Scientist: The target is a DnaD N-terminal domain-containing protein from Gemella, and the binder is a 64-residue minibinder.

Target sequence: MININTNGLLIDTDFLMNYKKHNLSGEEALFLLQINYLTEQGKKLFSVNSFSAALDMTENEVFDKLNILLRKEVIKLSKDNRIYFTIFSNEGYYSLRELLKLVERVSSKVMTSKEIDIVTSWFDKKYTKAEIDEALSISTNINYVNGILNNKSIKEQNINYESDDNLGYDWFGR

Starting binder: SIMDDVNYLYMSKKREFAARVRKTAAEQGYPPKDARKAMTDEEKAQLAKMRKTYNEIMAELRAQ

Modelled complex:
């Protein structure tokens, strides 16, 4: 996105004219643009609280709108609290330096030489930013992500979903 | 998946909410293990809304 020294924002023309093809209302499309701006196209960490403050919305309103966008598949969330904008995605490539920094940040650890070799192979195989970002949104485990990118048979992770019976009363015991 | 992201968002928000409630309760003199006893009616309503929204979304996604 190019910033102009007039406090303006350049908006993707295809989105501006065609947002309804994603089943978005005007309000939902505006919210998507707002969070795209606030996160610098997903480069910054997000929080419901920061969006609430910046947009003068309640946290519940932000929560509800984020869920709407998730269900409409116009955004995805990463395990490192970033938003991936699926309809603004580029087919670009990370440089090796960008990719290593991204993975180190997402995994929250210093990579071993074997892990560096694995991540370097993603660069060598020319996986796109979109492919890498999507795989990293599923897991922060480098070996697991490598399996996703290589199209190996990957069992979907068993994720413990909150049920009505238990989670509403046990928040502080975690 | 969509279900994974919906769950992640809800759990992340729940942790933030719980931390805020604990901070407020500590300011009122409650020990951390009793922080839920200091929840206001507004906090209880906010939690109930989030849980209702989450449960409805997950039920719809499971039905697909």
């Amino acid at each position: 996105m190019i910033n102009i020294n007039t406090n303006g924002l350049l908006i993707d023309t295809d989105f501006l004219m065609n947002y309804k093809k994603h089943n978005l209302s005007g309000e939902e499309a505006l919210f998507l643009l707002q969070i795209n701006y606030l996160t610098e196209q997903g480069k910054k960490l997000f929080s419901v609280n920061s969006f609430s403050a910046a947009l003068d919305m309640t946290e519940n309103e932000v929560f509800d709108k984020l869920n709407i966008l998730l269900r409409k598949e116009v955004i995805k969330l990463s395990k490192d609290n970033r938003i991936y904008f699926t309809i603004f995605s580029n087919e670009g490539y990370y440089s090796l330096r960008e990719l290593l920094k991204l993975v180190e940040r997402v995994s929250s650890k210093v990579m071993t030489s074997k892990e560096i070799d694995i991540v370097t192979s993603w660069f060598d195989k020319k996986y796109t930013k979109a492919e890498i970002d999507e795989a990293l949104s599923i897991s922060t485990n480098i070996n697991y992500v490598n399996g996703i990118l290589n199209n190996k048979s990957i069992k979907e992770q068993n994720i413990n979903y909150e049920s009505d019976d238990n989670l509403g009363y046990d928040w502080f015991g975690r | 998946s969509i279900m994974d992201d919906v769950n992640y968002l809800y759990m992340s928000k729940k942790r933030e909410f719980a931390a805020r409630v604990r901070k407020t309760a500590a300011e009122q003199g409650y020990p951390p293990k009793d922080a839920r006893k200091a929840m206001t009616d507004e906090e209880k309503a906010q939690l109930a809304k989030m849980r209702k929204t989450y449960n409805e979304i997950m039920a719809e996604l499971r039905a697909q």

What is the site like?

Colleague: The target offers hydrophobic F46, F63, L66 and L77, charged E59 and R71, and a loop bearing W171 and F172. Every structure and effect on binding here is computed, not measured.

Scientist: Binder I2 rests against target R71 and E73, N7 touches Y161, and E60 salt-bridges R71. Does the I2N, N7Y, E60W mutant lose or gain affinity?

Colleague: It is predicted to lose a great deal, so the start remains the working design. No reliable pose emerges, though losing the salt bridge may contribute.

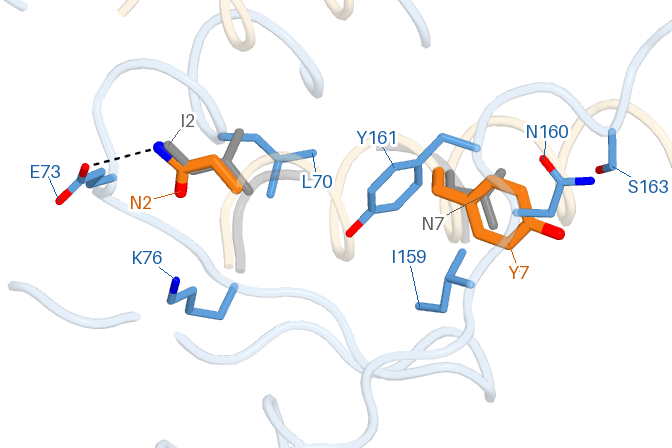
N7Y and I2N near target L70, E73 and Y161, with old side chains gray, new ones orange and target residues blue. In every panel, a dashed line is a polar contact in that particular model; only those that persist from model to model count as bonds in the text.

Scientist: Q46, in binder helix 2, grazes target E59 and N60. Would binding suffer with Q46H?

Colleague: Yes, predicted binding suffers. Histidine packs against and hydrogen-bonds to target N60, but binder M3 loses target Y161. An added hydrogen bond need not improve the whole interface.

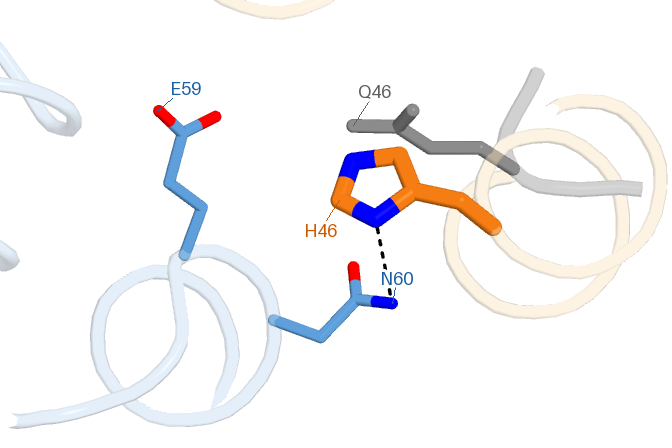
Q46H beside target E59 and N60.

Scientist: Binder E16 skims target S47 to N49, while I57 lies against N67 and R71. Does an E16Q, Q46T, I57N mutant hold on as well?

Colleague: No, it is expected to hold far less well, and its placement is uncertain. Losing isoleucine's nonpolar packing is one possible cause.

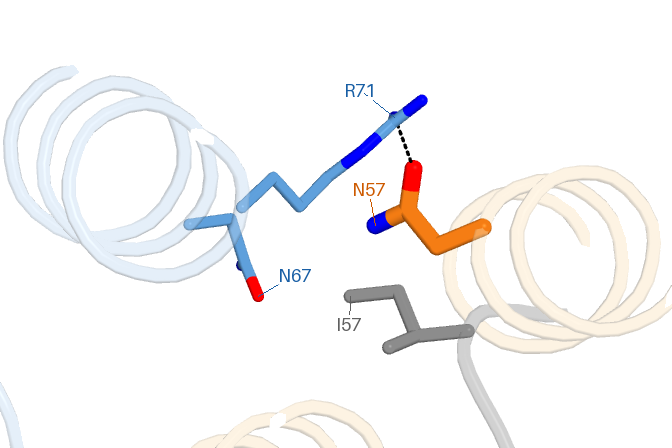
I57N beside target N67 and R71.

Scientist: In helix 1, binder Y8 packs against target L77 and K79 and hydrogen-bonds to N81 and the K79 backbone. Binder F17 touches W171. How do Y8N and F17L change affinity?

Colleague: They sharply lower predicted affinity, leaving no dependable pose. Both replace rings with smaller side chains that may not reach the same partners.

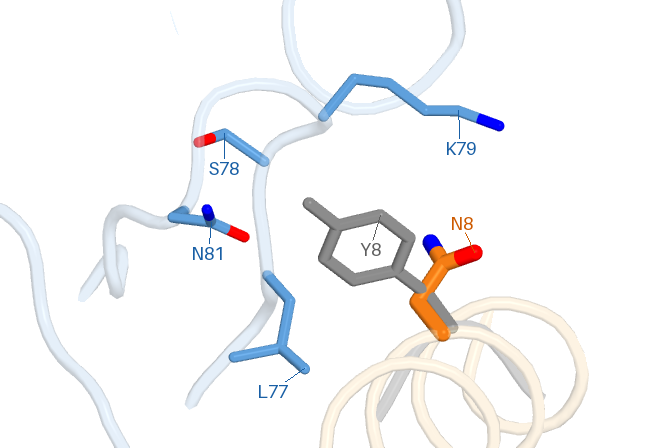
Y8N laid onto the earlier pose, near target L77, K79 and N81.

Scientist: R62, near the end of binder helix 2, has no lasting target contact. True or false: R62N changes binding very little.

Colleague: False; modelled binding deteriorates. Asparagine makes no lasting contact either. Binder A35 and R36 gain contacts with target W171 while M3 and N7 lose Y161, but nothing local explains the decline.

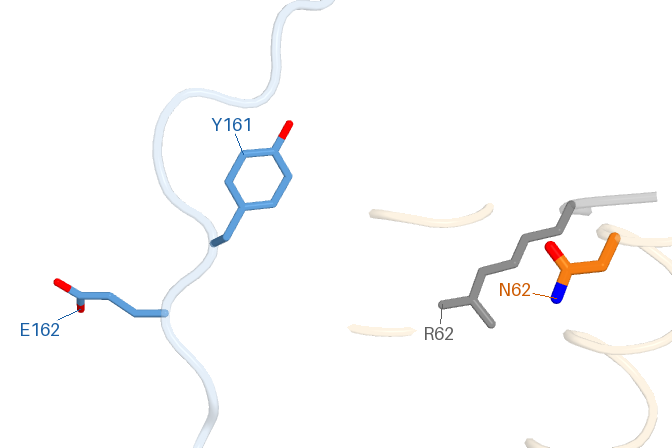
R62N with target Y161 and E162.

Scientist: Binder A18 nestles against target W171 and F172, and N55 brushes E162 and D164. Would A18W with N55H be worth keeping?

Colleague: No, predicted binding declines steeply. The pose is unresolved, but tryptophan may be too bulky where alanine fits.

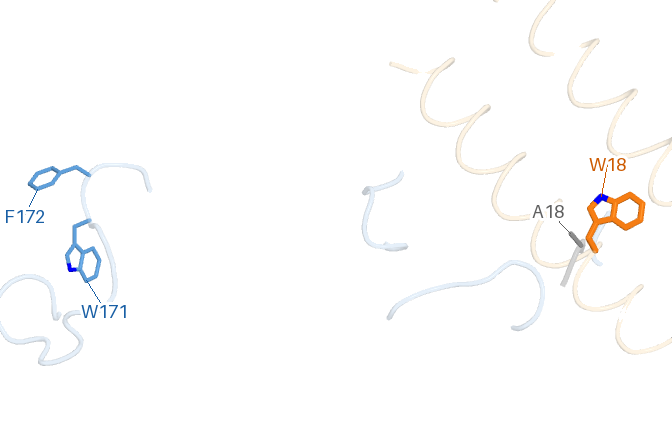
A18W beside target W171 and F172.

Scientist: Binder R22 lies against target F172 and hydrogen-bonds to its backbone, while F17 touches W171. Does pairing F17L with R22S lose or gain affinity?

Colleague: It gains predicted affinity and becomes the working design. L17 now meets target F172, and S22 only grazes W171. Smaller side chains may let that loop settle differently. F17L is acceptable here, which casts suspicion on Y8N in the earlier pair.

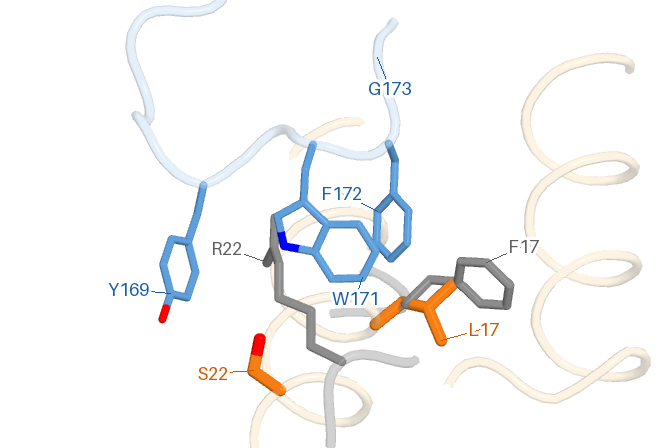
F17L and R22S near target W171 and F172.

Scientist: In helix 1, binder Y10 leans on target F63, and S12 brushes N81. Would binding suffer with Y10A and S12A?

Colleague: Yes, severely in the prediction, with no trustworthy pose. Stripping an aromatic partner from target F63 seems the likelier cause, though neither edit is isolated.

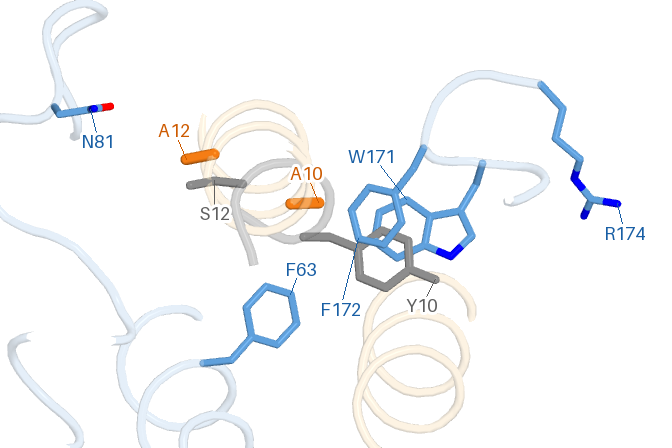
Y10A and S12A with target F63 and N81.

Scientist: Binder Y8 still engages target L77, K79 and N81, while Q46 now hydrogen-bonds to E59 and touches N60. Does a Y8H, Q46R mutant hold on as well?

Colleague: No, its computed hold is far weaker, and its position is unclear. Histidine may fall short of tyrosine's partners, or arginine may fit poorly despite its complementary charge.

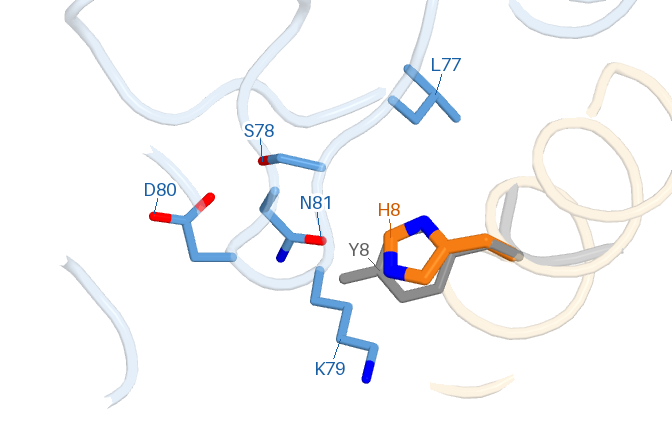
Y8H laid onto the earlier pose, near target L77, K79 and N81.

Scientist: Binder L9 sits among target F46, F63, L66 and L77. Binder R20 and E60 salt-bridge target E59 and R71, respectively. How do L9V, R20T and E60D change affinity?

Colleague: Predicted affinity falls a long way, without a settled pose. Each side chain gets shorter, which could loosen both hydrophobic packing and charge pairing.

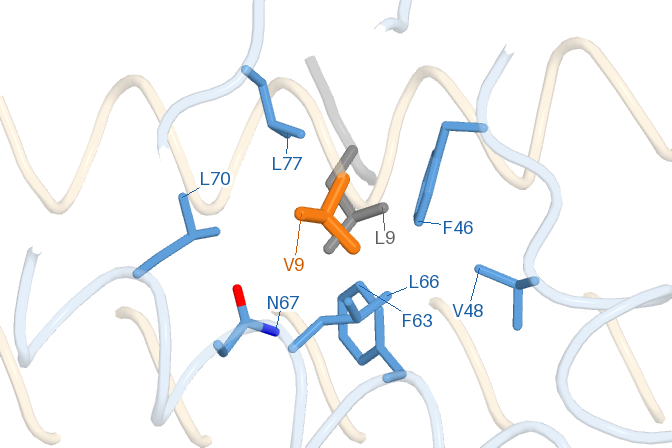
L9V among target F46, F63, L66 and L77.

Scientist: Binder K13 touches target V48 and salt-bridges E59. R36, in the binder's loop, packs against target W171 and bonds to its backbone, and K49 touches N60. True or false: K13L, R36K and K49A together change binding very little.

Colleague: False; predicted binding improves, making this the working design. L13 contacts target V48 and F63, K36 stays against W171, and A49 scarcely reaches N60. Packing on F63 may outweigh the lost salt bridge, but the credit belongs to the set.

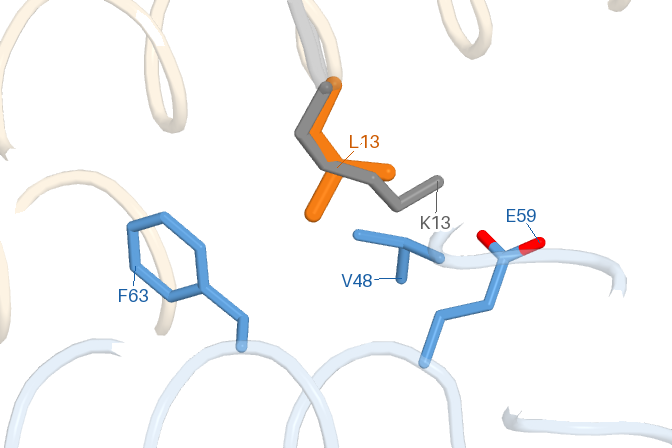
K13L with target V48, E59 and F63.

Scientist: Binder M11 has no consistent partner, V21 touches target F172, and Q46 hydrogen-bonds to E59. Would M11N, V21I and Q46R be worth keeping?

Colleague: No, expected binding declines greatly, and no clear pose forms. Q46R again accompanies a large loss, which is suggestive, although it never appears alone.

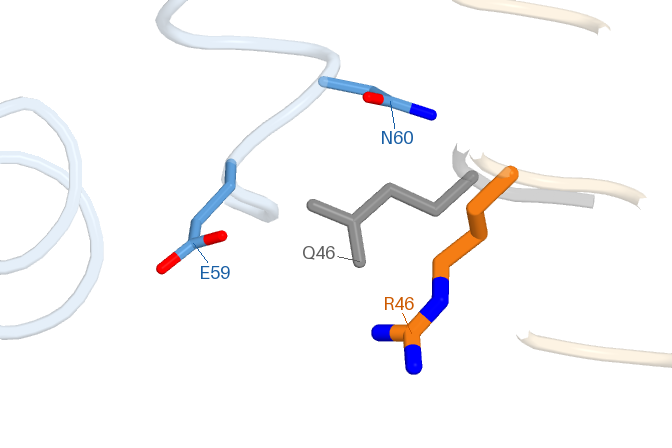
Q46R laid onto the earlier pose, beside target E59 and N60.

Scientist: Binder Y8 now touches target L77 and hydrogen-bonds to N81, while K36 rests on W171. Does Y8R with K36D lose or gain affinity?

Colleague: Neither, by prediction, so the working design stays. R8 bonds to the target's L77 backbone and lies along K79, while D36 still touches W171. Arginine may have the reach that asparagine and histidine lack.

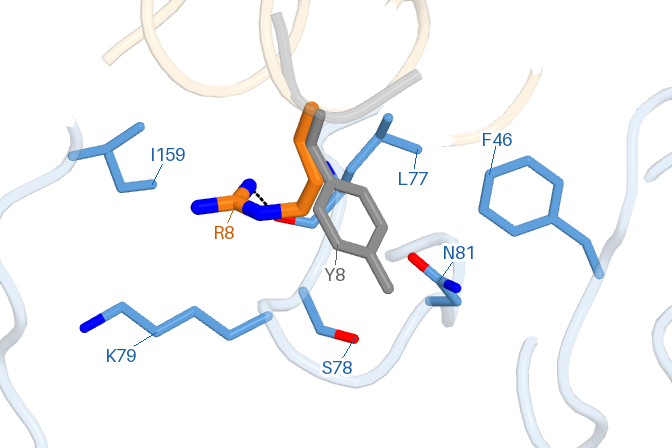
Y8R near target L77, K79 and N81.

Scientist: Binder Y10 contacts target F63, and R20 pairs with E59. Would binding suffer with Y10F and R20F?

Colleague: Yes, modelled binding suffers badly. F10 keeps its contact with target F63, whereas F20 finds no stable partner. That points to the lost salt bridge, though tyrosine's hydroxyl could matter too.

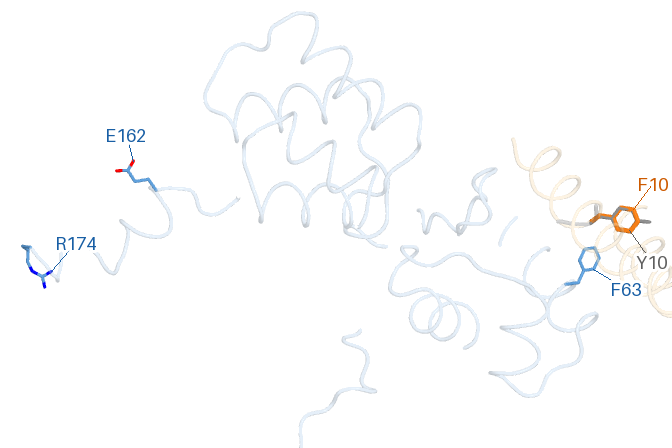
Y10F with target F63, E162 and R174.

Scientist: Early in helix 1, binder I2 touches target R71 and E73, while D5 meets L70 and L77 and bonds to the L77 backbone. Does an I2M, D5M mutant hold on as well?

Colleague: Yes, about as well in the prediction, and it is not carried forward. M2 adds target L70, and M5 lies against L70, K76 and L77. Extra packing may offset the missing hydrogen bond.

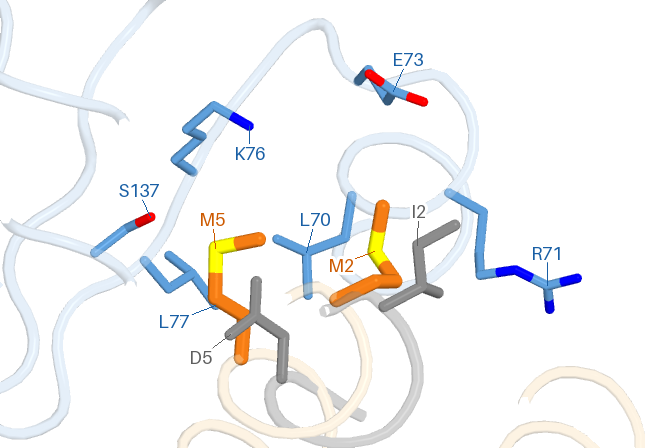
I2M and D5M near target L70, R71, E73, K76 and L77.

Scientist: Binder D4 skims target I159 and Y161, L9 occupies the hydrophobic patch, and Y10 touches F63. How do D4W, L9N and Y10R change affinity?

Colleague: They lower computed affinity drastically, with no credible pose. Polar side chains probably make poor partners for the greasy surface around target F63.

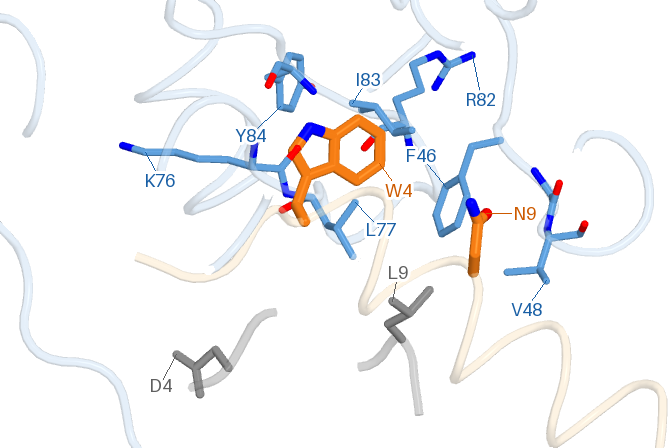
L9N and D4W laid onto the earlier pose, near target F46, V48 and L77.

Scientist: Binder L17 currently lacks a steady partner, Q46 bonds to target E59, and I57 touches N67 and R71. True or false: L17E, Q46L and I57Y change binding very little.

Colleague: False; predicted binding deteriorates greatly, and the pose shifts. Y57 hydrogen-bonds to target D64 and packs broadly, but L46 trades the E59 bond for contact with N60. E17 also puts negative charge near target E59, so repulsion may contribute.

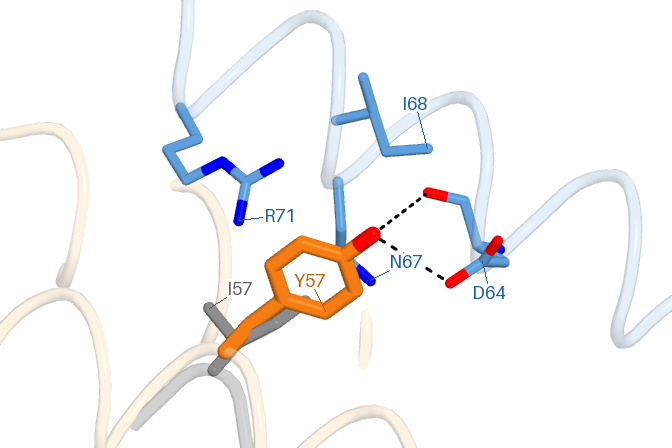
I57Y with the old binder laid onto the new pose, near target D64, N67, I68 and R71.

Scientist: Binder L13 sits against target V48 and F63. Would L13Q be worth keeping?

Colleague: Yes, predicted binding improves, and it joins the working design. Q13 keeps those contacts and hydrogen-bonds to target E59. Glutamine seems to combine leucine's packing with a polar link like the one lysine offers.

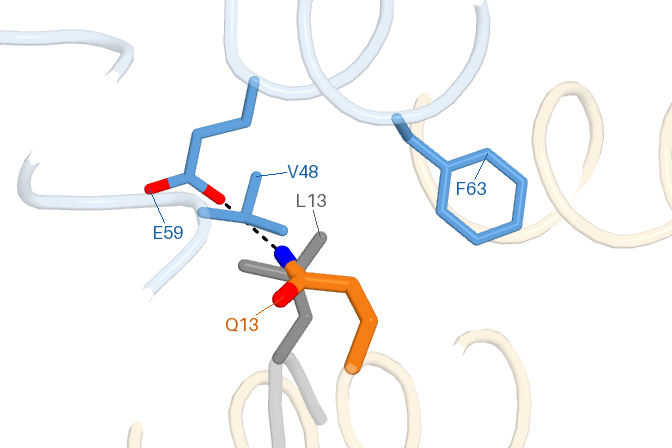
L13Q with target V48, E59 and F63.

Scientist: Which design is best overall?

Colleague: The one carrying K13Q, F17L, R22S, R36K and K49A relative to the start. It is predicted to bind far better, with a confidently modelled interface.

Its sequence: SIMDDVNYLYMSQKRELAARVSKTAAEQGYPPKDAKKAMTDEEKAQLAAMRKTYNEIMAELRAQ

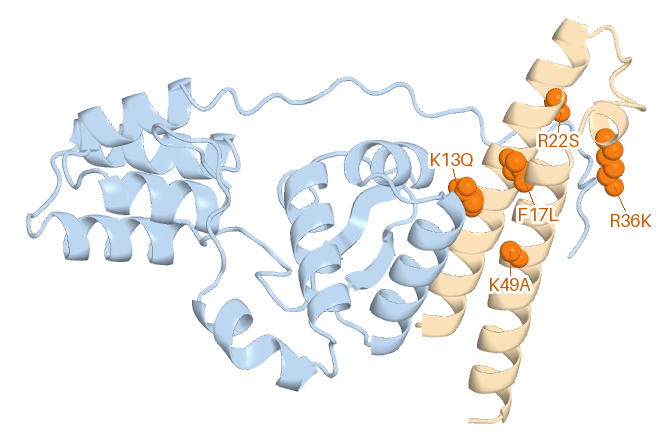
The final complex, with the target pale blue, the binder pale orange and side chains that differ from the start as orange spheres.

Scientist: What does this target want from a binder?

Colleague: The predictions favor leucine at binder position 9 and an aromatic at 10 against the patch around target F63. They favor Q13, R20 and Q46 as polar partners for target E59, and a long hydrogen-bonding side chain at 8 beside the L77 strand. Modest nonpolar residues at 17, 18 and 21 suit target W171 and F172, while binder I57 and E60 engage R71.

They disfavor shrinking L9 or making it polar, adding bulk at 18, placing an acid near target E59, and replacing R20 or Q46. Most of this is inferred from combined edits; among these positions, only the preferences for glutamine at 13 and 46 rest on single changes.